# Mutations in a minibinder against a Bacillus GyrI-like domain-containing protein

Target sequence: MDIKKIEKCGFTGVGFTQTVTFKEARAKKLHGIIRRLRNRYGEISGIREDRGMWAISNHQGGEGFTFYILMETDGRADTLPEGMISFQVPPQTYAHTWHPRHELPEATYQKAYQWVRDQGYEVNTEAFTHMEFYPMNQDLNEPEFDIYIPVTSEKTH

Starting binder: LTEEDRMMYSVLYKNAFAFAYNVIEAAKKKKEAGDDDDEEETKKAVKFAKKAFKDALEDYLKAMAAN

Modelled complex:
Amino acid sequence: MDIKKIEKCGFTGVGFTQTVTFKEARAKKLHGIIRRLRNRYGEISGIREDRGMWAISNHQGGEGFTFYILMETDGRADTLPEGMISFQVPPQTYAHTWHPRHELPEATYQKAYQWVRDQGYEVNTEAFTHMEFYPMNQDLNEPEFDIYIPVTSEKTH
Amino acid sequence: LTEEDRMMYSVLYKNAFAFAYNVIEAAKKKKEAGDDDDEEETKKAVKFAKKAFKDALEDYLKAMAAN
Repeated sequence: MDIKKIEKCGFTGVGFTQTVTFKEARAKKLHGIIRRLRNRYGEISGIREDRGMWAISNHQGGEGFTFYILMETDGRADTLPEGMISFQVPPQTYAHTWHPRHELPEATYQKAYQWVRDQGYEVNTEAFTHMEFYPMNQDLNEPEFDIYIPVTSEKTH
Repeated sequence: LTEEDRMMYSVLYKNAFAFAYNVIEAAKKKKEAGDDDDEEETKKAVKFAKKAFKDALEDYLKAMAAN
């Protein structure tokens, strides 16, 4: 597994969002959100990257999270398709790795968080908790995707 | 279970992991700094986060086994 520190420019994401508690997520309240974007992204103007979707997670108040599923856009549209939102991803530094098929995502995340500690960086949740890039044509039964964990740009120890 | 159901259990699972990681790390930093304000609230938060992760992992494994 190859884990790297990278810096990425910001971008404007357009798609869907939902905030859930963990209890609500277990009750399938998030179901359908990814399919909704897969079916409707053709309505979005100014898409910059059409080979996949950005999935962003941010923690809410200690009982759940806000999930975003977004297309990367140039940010120039005046109006959005019905029911869609716009989210500004800031420029940030990340620990980046690829989650391969046939492994548990937990194992990949554990290794990534350990790498952040071993390198002397800290997790930076100011904007969000983590970001993933899902290939548009991935097999949803055997997902493989990029993981981006926001980190400090400088070592803190 | 549908393909989407498995994906959404994966989303829940990854978030529960990250949540538990962050809550536990915050509790460790608080203890190392000698800050015992709200110690009972911190213990409750850690217990909740560990349970949320355990539940999410269980759901995910059941979803994967159904395939």

All structures and binding outcomes here are computed predictions rather than measurements.

## The middle of the binder's first helix

Q: How does the starting binder respond to Tyr13 to Phe, Asn15 to Thr and Asp59 to Ala?

A: Computed binding stays about level, and the starting binder remains the parent sequence, the one on which candidates are built. In the first helix, Phe13 lacks the hydroxyl that hydrogen-bonds to target Glu106, while Thr15 preserves a hydrogen bond to target Ser57. In the second, Ala59 touches target Arg26 but cannot form the salt bridge. The lost polar contacts appear dispensable in this combination.

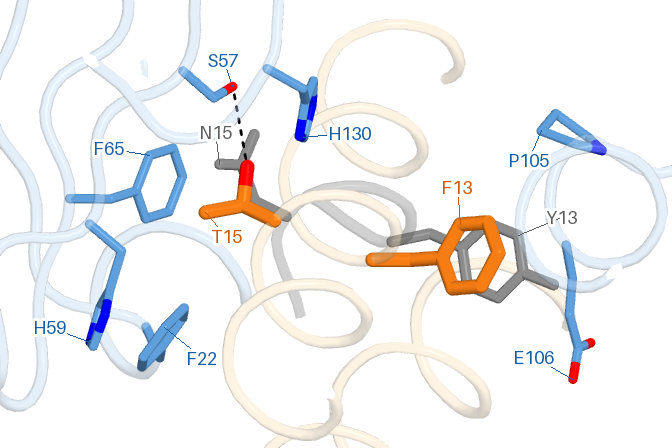
Binder Asn15 to Thr and Tyr13 to Phe, with old side chains gray, new ones orange, and target residues including Ser57, Phe65 and Glu106 blue. The close-ups each come from a single predicted structure, whose polar contacts are dashed; the discussion ignores those that don't recur across predictions.

Q: What follows from Asp5 to Ala, Asn15 to Met and Ala18 to Leu?

A: This candidate scores far below the parent sequence. Ala5 gives up a hydrogen bond to target His31. Met15 lies against target Ser57, His59 and Phe65 without asparagine's hydrogen bond, and Leu18 reaches target Tyr109, Tyr113 and His130. The larger side chains may crowd this region or leave Ser57 without a polar partner, but their effects cannot be separated.

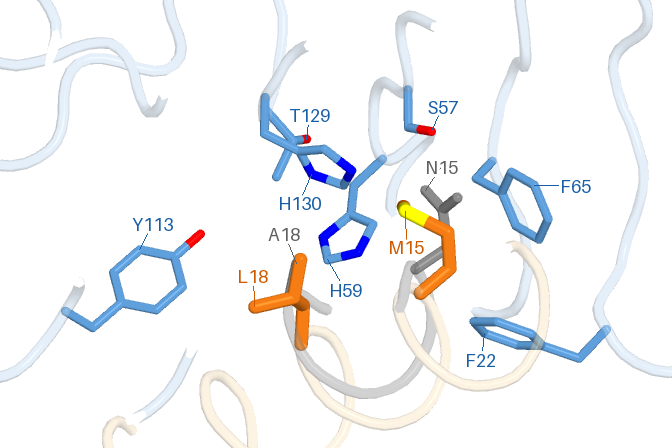
Binder Asn15 to Met and Ala18 to Leu, with target Ser57, His59, Phe65, Tyr113 and His130.

Q: Where do Phe17 to Leu, Asp59 to Glu and Leu61 to Val leave the binder?

A: It comes out behind in the prediction. The binder's Phe17 ring spreads across Glu106, Tyr109, Gln110 and Tyr113 on a target helix, whereas leucine reaches only Tyr109. Glu59 loses the salt bridge to target Arg26, and position 61 has little contact to lose. Since an earlier candidate tolerates losing that bridge, the missing ring is the likelier cause.

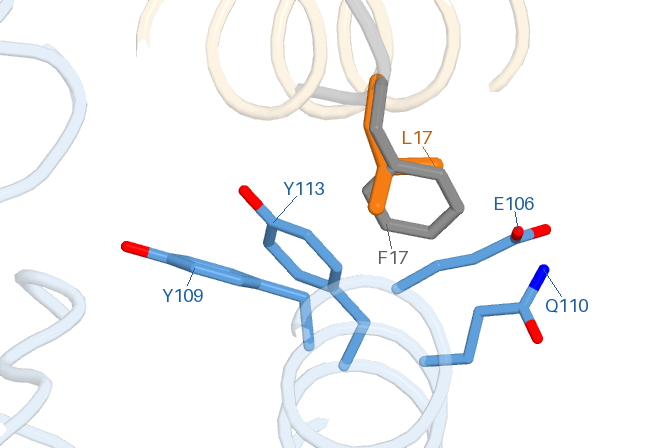
Binder Phe17 to Leu, with target Glu106, Tyr109, Gln110 and Tyr113.

## The ends of the first helix and its aromatic contacts

Q: What happens near the binder's N-terminus with Glu3 to Asn, Asp5 to His and Arg6 to Gln?

A: The prediction hardly moves, and the mutations are not kept. Asn3 removes a negative charge close to target Asp139 and still hydrogen-bonds to target Asn141, while Gln6 loses arginine's bond to that residue. His5 maintains the hydrogen bond to target His31. This polar stretch seems tolerant, although small effects could be cancelling.

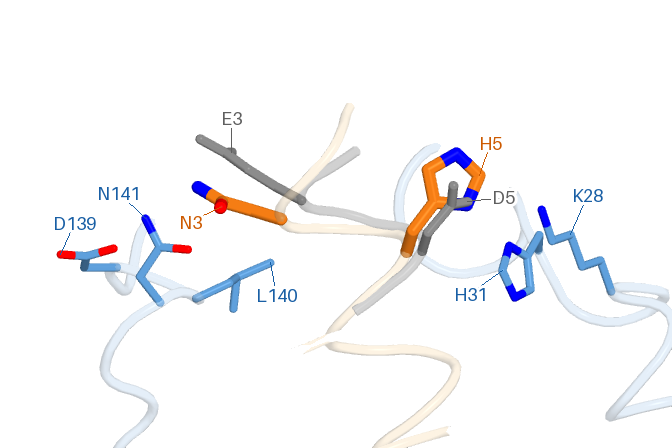
Binder Glu3 to Asn and Asp5 to His, with target His31, Asp139, Leu140 and Asn141.

Q: What does Lys29 to Ala do alone?

A: The candidate scores about level with the parent sequence, which stays. Binder Lys29, far along the first helix, only grazes target Glu122, so shortening it probably removes little of value.

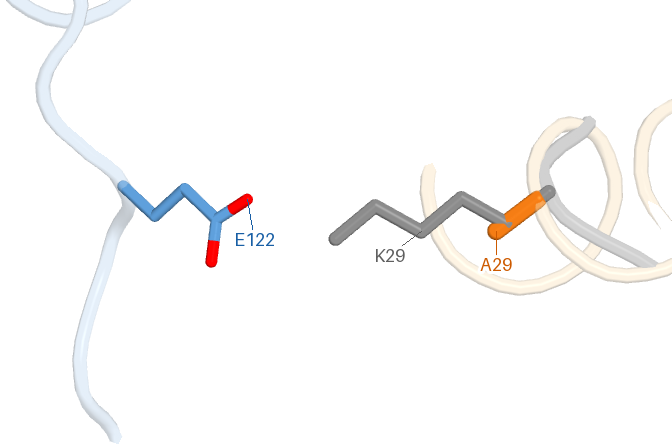
Binder Lys29 to Ala, with target Glu122.

Q: How do Phe17 to Tyr, Lys29 to His and Phe53 to Val fare together?

A: Predicted binding is essentially unchanged, and none is carried forward. Tyr17 keeps an aromatic ring against target Gln110 and Tyr113, though it no longer rests on Glu106 or Tyr109. His29 remains peripheral, and the smaller Val53 in the second helix loses touch with target Glu106. Tyrosine seems an acceptable stand-in at position 17.

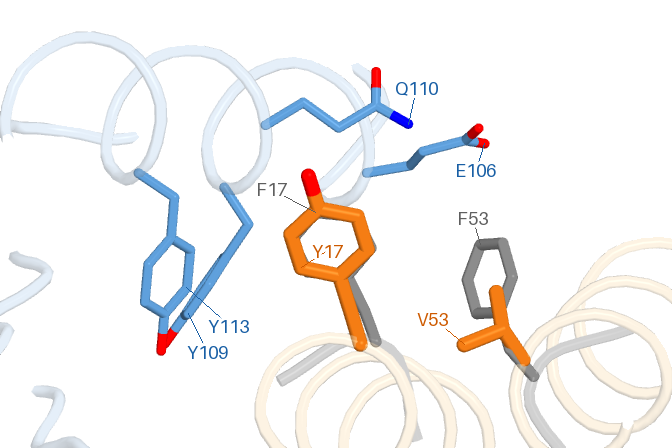
Binder Phe17 to Tyr and Phe53 to Val, with target Glu106, Tyr109, Gln110 and Tyr113.

Q: What is the effect of Glu4 to Asn, Phe17 to Met and Asn22 to Glu?

A: Computed binding goes down. Neutral Asn4 loses the salt bridge to target Arg35 and the hydrogen bond to the target's Gly32 backbone. Flexible Met17 misses target Gln110 and Tyr113. Glu22 gains a hydrogen bond to target His59, while binder Tyr21 loses its bond to target Arg117. Any of these losses could contribute.

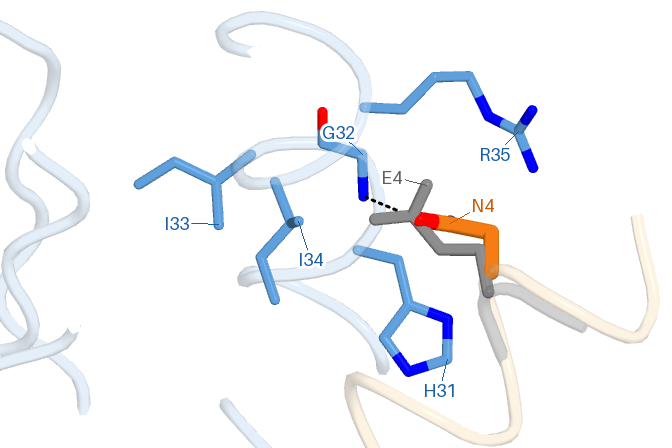
Binder Glu4 to Asn, with the target stretch from His31 to Arg35.

## The face toward target His59, Tyr109 and Ile34

Q: How does Ala18 to Val compare with the parent sequence?

A: It is a better predicted binder and becomes the new parent sequence. Binder Ala18 scarcely reaches the target, whereas valine nestles among the rings of target His59, Tyr109, Tyr113 and His130. Its compact, branched side chain plausibly fills spare room there. Leucine reaches much the same rings in a far poorer candidate, so either it is too large or its companion mutations are responsible.

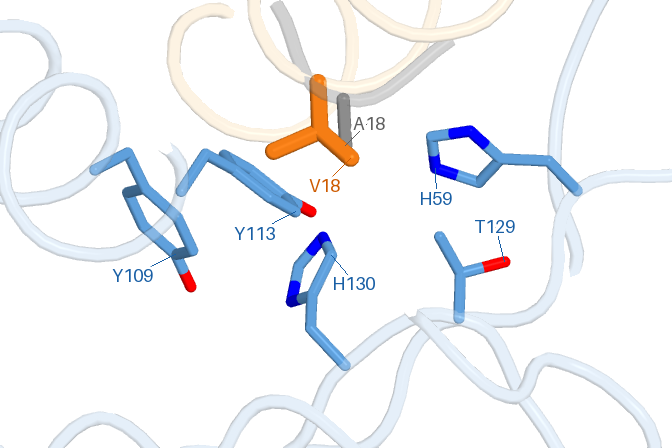
Binder Ala18 to Val, with target His59, Tyr109, Tyr113, Thr129 and His130.

Q: With Val18 in place, what comes of Phe17 to His, Phe19 to Gln and Asp59 to Glu?

A: The result is a poorer predicted binder. The smaller, more polar His17 ring loses contact with target Gln110. Gln19 still meets target Phe22 but offers it no aromatic partner, and Glu59 again fails to bridge to target Arg26. Reduced hydrophobic packing is a reasonable explanation, though no single mutation can be blamed.

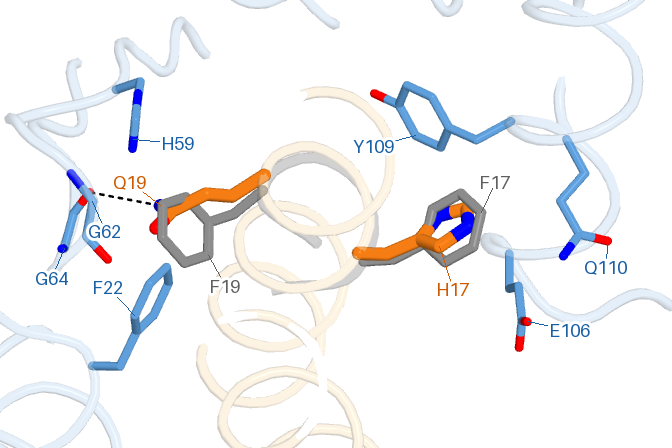
Binder Phe19 to Gln and Phe17 to His, with target Phe22, His59, Gly62, Glu106, Tyr109 and Gln110.

Q: What does Met8 to Ile do to the prediction?

A: It makes little difference, so Met8 stays. Isoleucine still lies against target Leu30, His31 and Ile34, while losing Ile33. This patch appears to accept either hydrophobic shape.

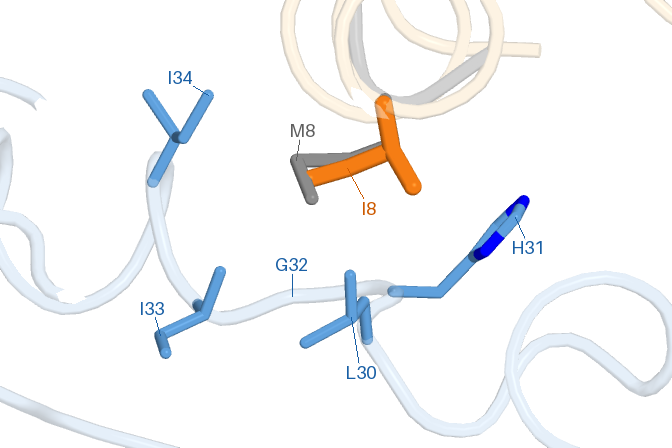
Binder Met8 to Ile, with the target stretch from Leu30 to Ile34.

Q: How does a candidate with Met7 to Phe, Val18 to Ala and Asp55 to Glu perform?

A: It scores below the parent sequence. Phe7 retains methionine's contacts with target Ile34, Tyr134 and Leu140 and adds Pro143, and Glu55 preserves the salt bridge to target Arg26. Ala18, however, withdraws from the target's cluster of rings. That reversal is the likeliest cause, since valine alone improves on alanine there.

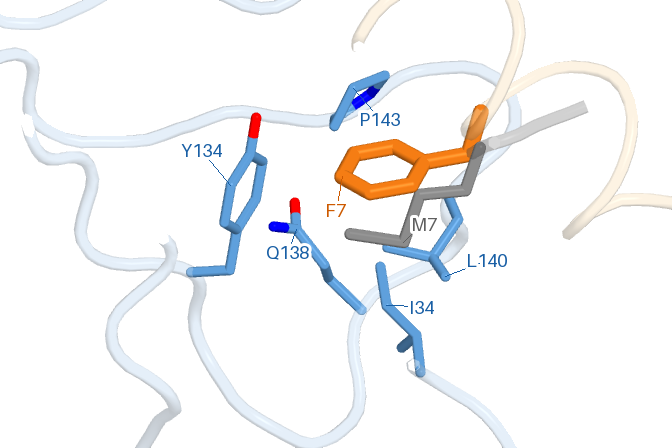
Binder Met7 to Phe, with target Ile34, Tyr134, Leu140 and Pro143.

Q: What about Lys14 to Tyr, Asp55 to Asn and Asn67 to Val?

A: Computed binding holds roughly steady, and the parent sequence is retained. Binder Lys14 runs along target Pro105, Tyr109 and Phe145 to form a salt bridge with Glu132 and a hydrogen bond with Tyr134. Tyrosine covers the same surface and hydrogen-bonds to both partners, which may make up for the missing charge. Asn55 gives up the salt bridge to target Arg26, and Val67, at the binder's C-terminus, loses a hydrogen bond to target Asn141.

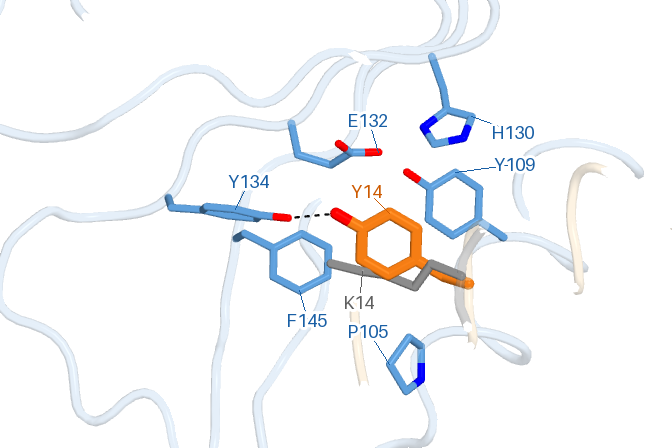
Binder Lys14 to Tyr, with target Pro105, Tyr109, His130, Glu132, Tyr134 and Phe145.

## The flank around target Ala25 and Arg26

Q: Where does Tyr9 to Trp place the binder?

A: It comes out about even in the prediction, and Tyr9 is kept. In the first helix, tyrosine rests on target His31, and the larger tryptophan extends to target Arg26 and Lys28 as well. The contacts do not explain why the extra coverage brings no benefit.

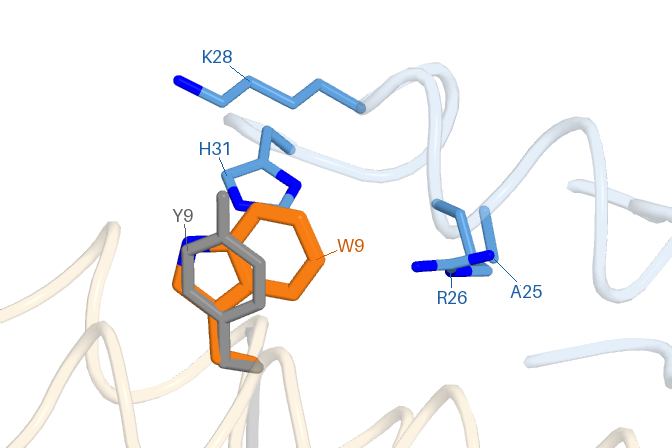
Binder Tyr9 to Trp, with target Ala25, Arg26, Lys28 and His31.

Q: What does Asp55 to Glu do by itself?

A: Predicted binding barely shifts, leaving the parent sequence in place. Either acid reaches from the binder's second helix to form a salt bridge with target Arg26, so the added length seems immaterial. This also suggests that Glu55 is not behind the decline seen alongside Phe7 and Ala18.

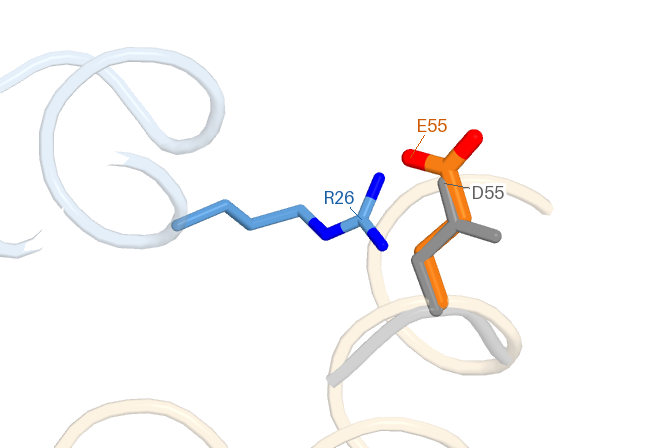
Binder Asp55 to Glu, with target Arg26.

Q: What results from Leu12 to Ile, Ala45 to Arg and Asp55 to Leu?

A: The candidate comes out ahead in the prediction, and all three mutations enter the parent sequence. Binder Ala45 has no lasting target contact, but the long arginine reaches from the second helix to hydrogen-bond with the backbone of target loop residues Gly61 and Gly62. Ile12 keeps contact with target Ala25 while losing Phe22 and Arg26, and Leu55 leans on Arg26 without a salt bridge. The new backbone bonds are a plausible source of the gain, but Arg45 is not tested alone.

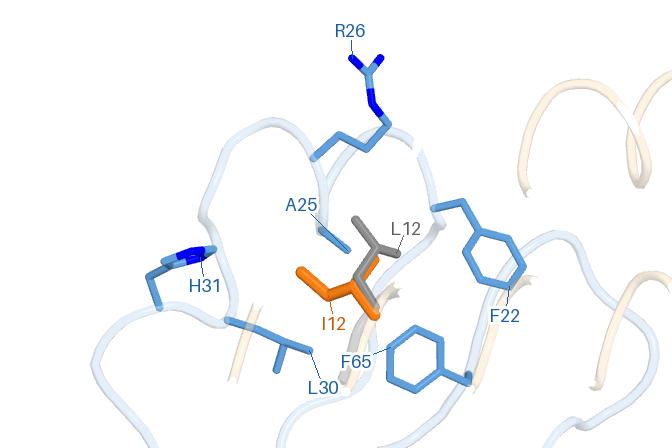
Binder Leu12 to Ile, with target Phe22, Ala25, Arg26 and Phe65.

Q: On this background, how do Ile12 to Thr, Phe17 to Tyr and Leu55 to Glu compare?

A: They score about the same as the parent sequence and are not adopted. Thr12 still touches target Ala25, and Tyr17 matches phenylalanine's contacts with target Glu106, Tyr109 and Gln110. Glu55 restores a salt bridge to target Arg26. The apparent tolerance at positions 12 and 55 fits a role for the retained Arg45 without proving it.

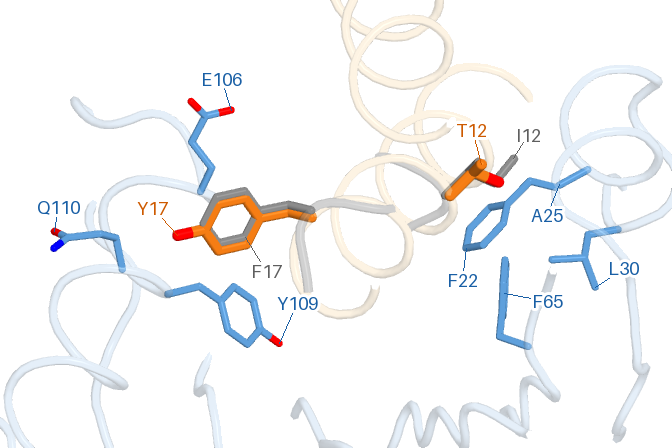
Binder Phe17 to Tyr and Ile12 to Thr, with target Phe22, Ala25, Glu106, Tyr109 and Gln110.

## The interface as a whole

The best design carries Leu12 to Ile, Ala18 to Val, Ala45 to Arg and Asp55 to Leu. It is a far better predicted binder than the start, and its interface is modelled with confidence.

Final binder: LTEEDRMMYSVIYKNAFVFAYNVIEAAKKKKEAGDDDDEEETKKRVKFAKKAFKLALEDYLKAMAAN

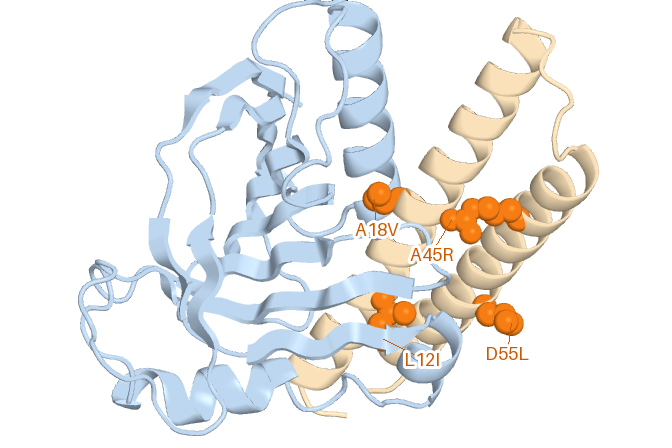
The final complex, with the target pale blue, the binder pale orange and side chains that differ from the start as orange spheres.

The predictions favor a binder whose first helix carries most of the interface. The clearest preference is for valine over alanine at position 18, among target His59, Tyr109, Tyr113 and His130. Position 17 appears to suit phenylalanine or tyrosine, both of which reach target Gln110. Position 14 accepts lysine or tyrosine, each offering a nonpolar body and a polar tip for target Glu132 and Tyr134, while position 15 accepts a small hydrogen-bonding partner for target Ser57.

Around this center, hydrophobic binder residues 7 and 8 cover target Ile34, and binder Phe19 and Phe48 meet target Phe22. The favored combination also places binder Arg45 against the target's Gly61 and Gly62 backbone. Positions 12 and 55 and several polar N-terminal sites allow more variety.

The predictions argue against leucine, methionine or histidine at position 17, and against pairing Met15 with Leu18, although each warning comes from candidates with several mutations. They favor a snug fit and satisfied polar groups at the center over extra bulk or salt bridges around target Arg26.